The target was a flavodoxin-like domain-containing protein from Limosilactobacillus.

Target sequence: MKTNMRELILYSTLFGHNLELSQLIAEHCPQMTRCGLAETSAAALANCNRLVLCPCTYGDGYLTPLEEQFFHQVQGMPLPHLSYLVVGAGDLDYGHAAFARAVLIFDRALHDQGARRLGAPIRVDYEETASGARQAVAQLKRARKEPEHG

Starting binder sequence: VSAEAKELVRQFKDLLRRVIERGENTAEVFIGIEKLARAMLKAGVDIEAFKKYLLQLLDAYAEYSILSSRGEDTTEIAEKVKEAARKILAILN

Every structure and every effect on binding described here came from a computational model's assessment of the interface, not from measurement.

The first candidate, I47L/L58V, was inferior to the starting design by the score. Both positions lay in the binder's third helix, where I47 had rested against target F15, and L58 had touched target Y58 and P65 while making a backbone hydrogen bond to that tyrosine. The model could not place the variant reliably, so its contacts were unknown. A shorter valine may have fallen short of the target, but neither mutation was tested alone.

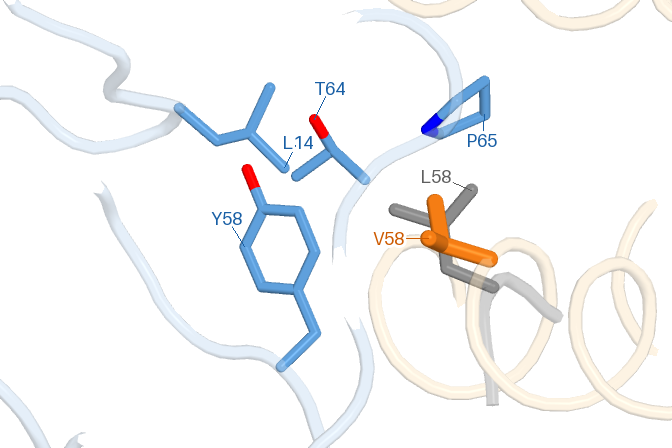
L58V beside target L14, Y58, T64 and P65, with the old side chain in gray, the new one in orange and target residues in blue. Only one of the repeated predictions is pictured each time, with dashes for its possible hydrogen bonds; a bond that most other predictions lack is treated as absent in the text.

E34M/L58M also came out behind the start in the prediction. E34, in the binder's second helix, had hydrogen-bonded to target T64 and to the backbone of target L66. Methionine has a similar reach but no carboxylate to accept those bonds. That was a plausible cost, although the binding geometry was uncertain and L58M may have contributed.

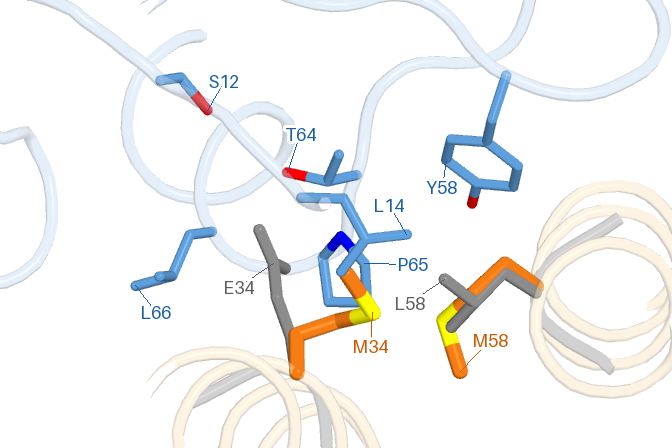
E34M/L58M overlaid on the earlier design's pose, with target S12, L14, Y58, T64, P65 and L66.

K51M was predicted to be deleterious relative to the start. The lysine, in the binder's third helix, had lain against target F15. Methionine would ordinarily suit an aromatic neighbor, yet no dependable complex emerged. The positive charge may have mattered, though the contacts did not establish this.

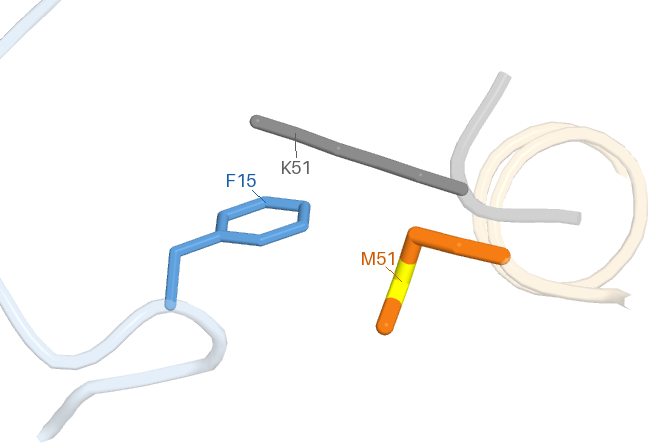
K51M next to target F15.

With E34V/A62G, predicted affinity fell below that of the start. Valine could not reproduce the hydrogen bonds of binder E34, while glycine removed the methyl group that had met target Y62 and may have loosened the third helix. The model settled on no clear arrangement, and either mutation could have been responsible.

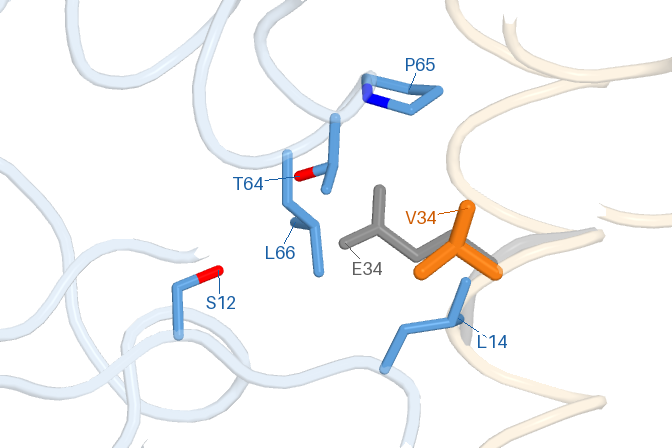
E34V overlaid on the earlier design's pose, with target S12, L14, T64, P65 and L66.

The next candidate, F30S, scored as inferior to the start. The phenylalanine in the binder's second helix had covered target P65, a favorable pairing of aromatic and proline rings. A small, polar serine probably gave up that nonpolar contact, although the variant's position on the target was unresolved.

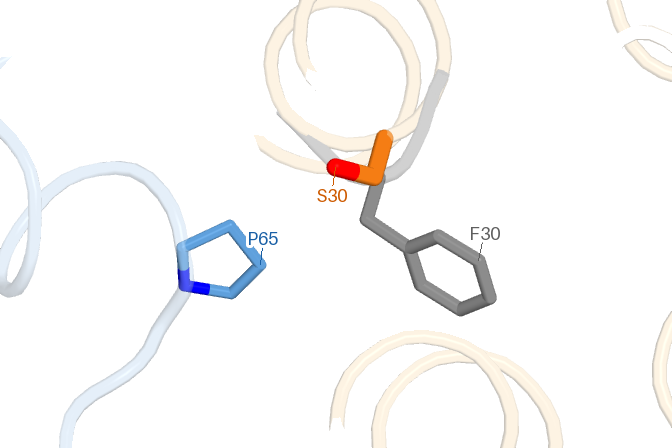
F30S next to target P65.

E34N/K35E came out behind in the prediction, leaving the starting design as the current lead. Both original side chains had touched target L66. Asparagine may have been too short to keep the glutamate's hydrogen bonds, and K35E reversed a charge alongside it. Without a trustworthy model of the complex, the two effects could not be separated.

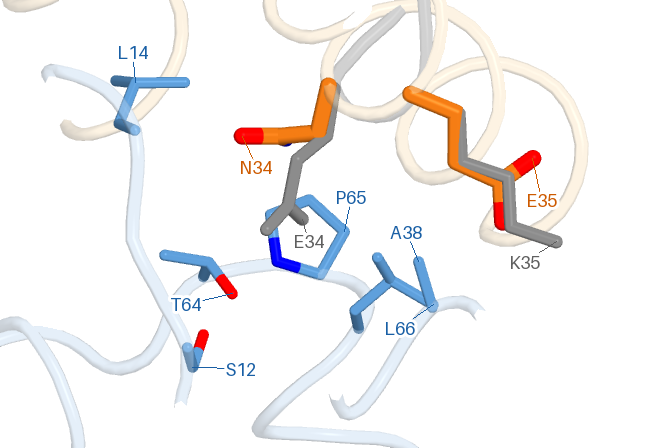
E34N/K35E overlaid on the earlier design's pose, with target S12, L14, A38, T64, P65 and L66.

E48N/L54Y was superior by the score and became the current lead. Both mutations were in the third helix, where position 48 had no consistent target contact before or after. Binder L54 had touched target L14, whereas the new tyrosine lay against target F15. Elsewhere, binder R38 gained a contact with target Y11 and lost a hydrogen bond to the backbone of target T13. Pairing of the aromatic rings was a plausible source of the gain, but no candidate separated L54Y from E48N.

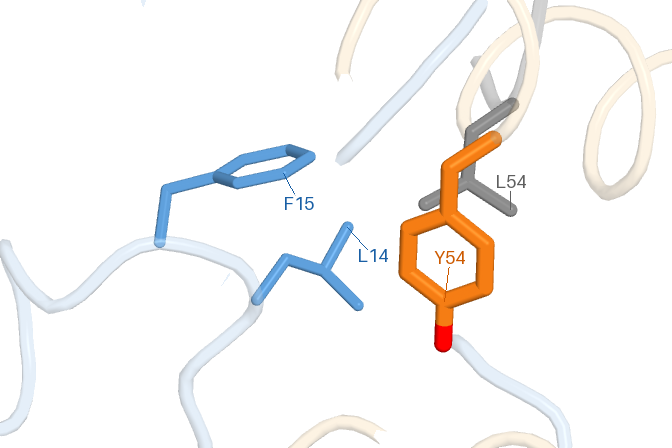
L54Y beside target L14 and F15.

L58P sharply decreased predicted affinity relative to the new lead. The leucine had sat among target L14, Y58 and P65, with a backbone hydrogen bond to the tyrosine. Proline lacks an amide hydrogen and tends to break helices, so it probably disturbed the third helix as well as these contacts. No reliable binding mode was found.

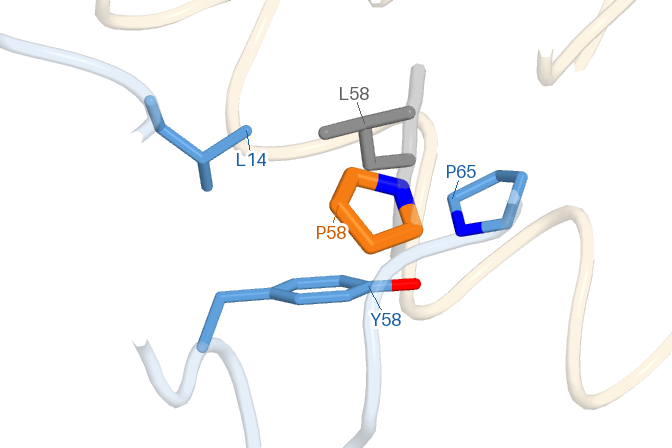
L58P overlaid on the earlier design's pose, with target L14, Y58 and P65.

E34V on its own was predicted to be strongly deleterious. In the current lead, the glutamate still hydrogen-bonded to target T64 and the backbone of target L66, and with valine the model could no longer position the binder with confidence. This candidate isolated position 34, suggesting that the carboxylate was an anchor and that its loss had also hurt the earlier double mutants that replaced it.

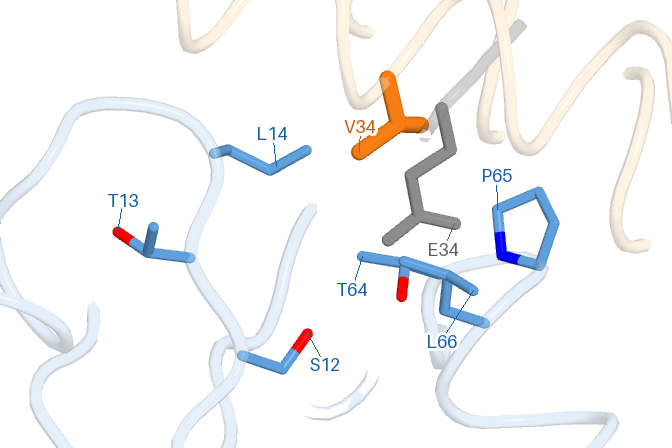
E34V among target S12, T13, L14, T64, P65 and L66.

A62R came out far ahead in the prediction and was carried forward. Like the alanine, the arginine in the third helix contacted target Y62, but its long chain and flat, charged end could offer an aromatic ring much more surface. Binder R38 also picked up a contact with target T13, and binder L55 one with target Y58, while binder K35 lost its contact with target L66. Fuller engagement of target Y62 was a reasonable inference, though the contacts alone did not explain the size of the gain.

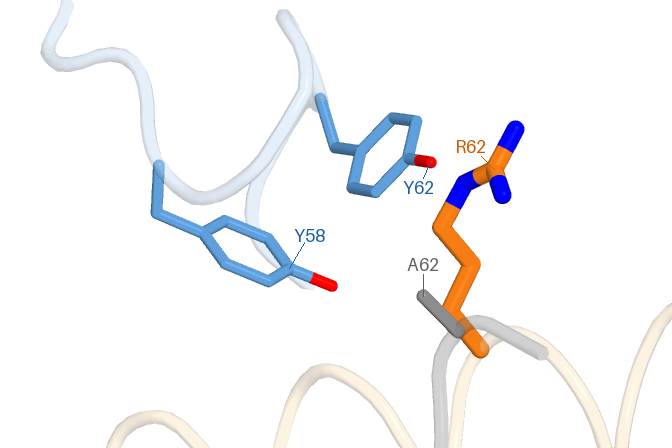
A62R beside target Y58 and Y62.

E34M/D59Y was far inferior to the current lead by the score. Binder D59, in the third helix, had only grazed target Y58 and Y62, whereas binder E34 had retained its hydrogen bonds. The variant's placement was uncertain. Losing the glutamate fitted the result of E34V, but a further penalty from the bulky tyrosine could not be excluded.

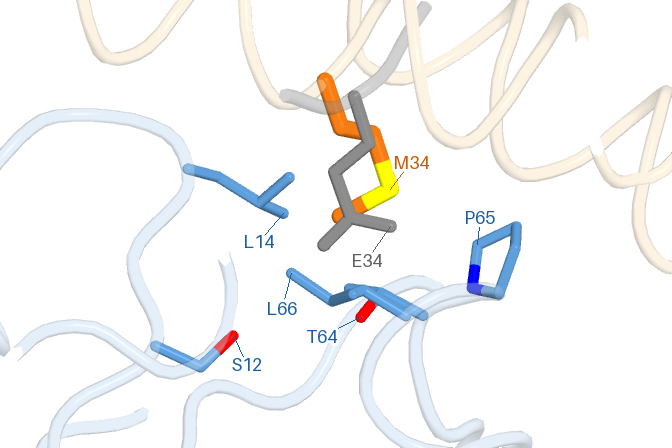
E34M among target S12, L14, T64, P65 and L66.

L55I was predicted to be roughly neutral and was not kept. Leucine at this third-helix position had bridged target F15 and Y58, while isoleucine reached only the phenylalanine. The contact with the tyrosine therefore seemed dispensable here.

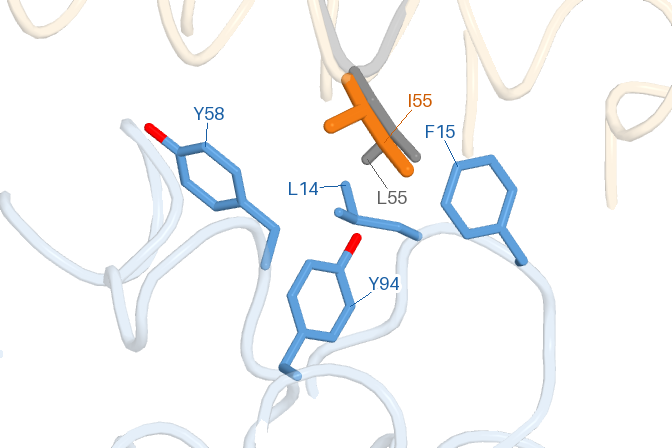
L55I with target L14, F15, Y58 and Y94.

G32E left predicted affinity essentially unchanged, so the current lead stayed. Neither residue at this second-helix position made a lasting contact with the target. Glutamate generally suits a helix better than glycine, but no benefit was apparent.

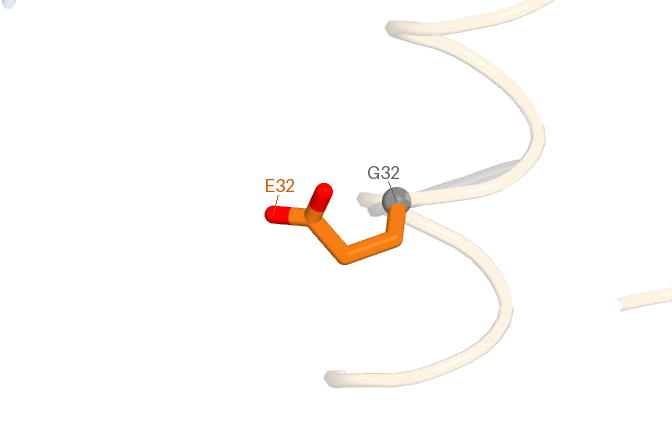
G32E, with no target residue near enough to be drawn.

Predicted affinity increased with R38E, which joined the current lead. The arginine, in the second helix, had hydrogen-bonded to target S12 and the backbone of target T13, and had touched target T13 and A38. Glutamate kept only the side-by-side contact with target T13 and came close to the like charge of target E39, which looked unfavorable in isolation. However, binder K42 now lay against target Y11 and hydrogen-bonded to it, and binder E34 gained a contact with target L14. Removing the large arginine may have let these neighbors settle in and outweigh the local losses.

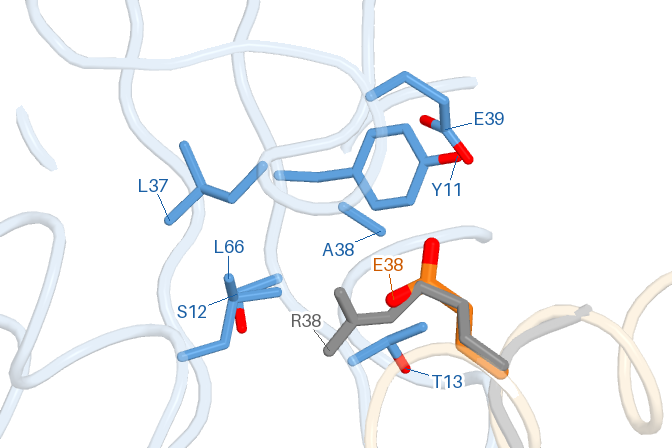
R38E among target Y11, S12, T13, L37, A38, E39 and L66.

K51R came out about level with the current lead in the prediction and was not adopted. Arginine lay against target F15 just as lysine had. Together with K51M, this suggested a preference for a long, positively charged side chain, although the two mutations were tested on different leads.

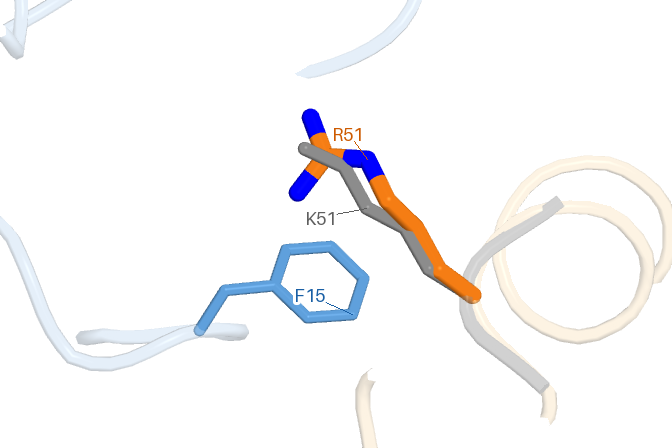
K51R next to target F15.

The best design overall carried R38E/E48N/L54Y/A62R. It was far superior to the start by the score, and its interface was predicted with confidence.

Final binder sequence: VSAEAKELVRQFKDLLRRVIERGENTAEVFIGIEKLAEAMLKAGVDINAFKKYYLQLLDAYREYSILSSRGEDTTEIAEKVKEAARKILAILN

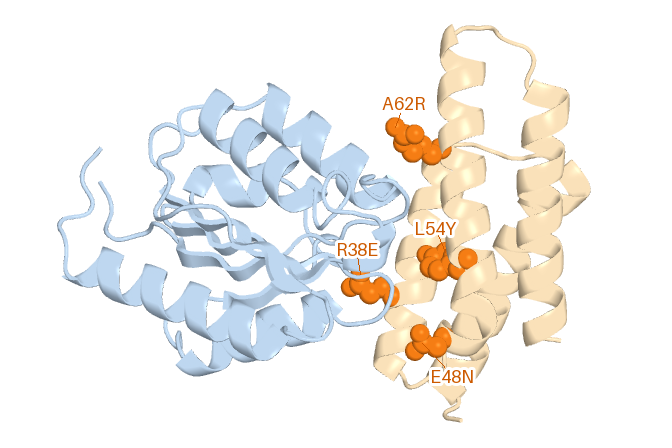
The whole final complex, with the target in pale blue, the binder in pale orange and the side chains that differ from the start as orange spheres.

The predictions favored a binder that laid two helices across the target's loops and the helix turn bearing P65 and L66. On the binder's second helix, they favored glutamate at 34 to hydrogen-bond with target T64 and the L66 backbone, and phenylalanine at 30 over target P65, with the unvaried binder I31 alongside. Glutamate was preferred to arginine at 38, in an arrangement where binder K42 hydrogen-bonded to target Y11 and formed a salt bridge with target E39.

On the third helix, the favored design surrounded target F15 with binder I47, a long cationic residue at 51, tyrosine at 54 (tested only with E48N), and leucine or isoleucine at 55. It kept leucine at 58 against target L14, Y58 and P65, and gained greatly from arginine at 62 against target Y62. The predictions argued most strongly against giving up binder E34 or putting proline at 58, and also against serine at 30 or methionine at 51.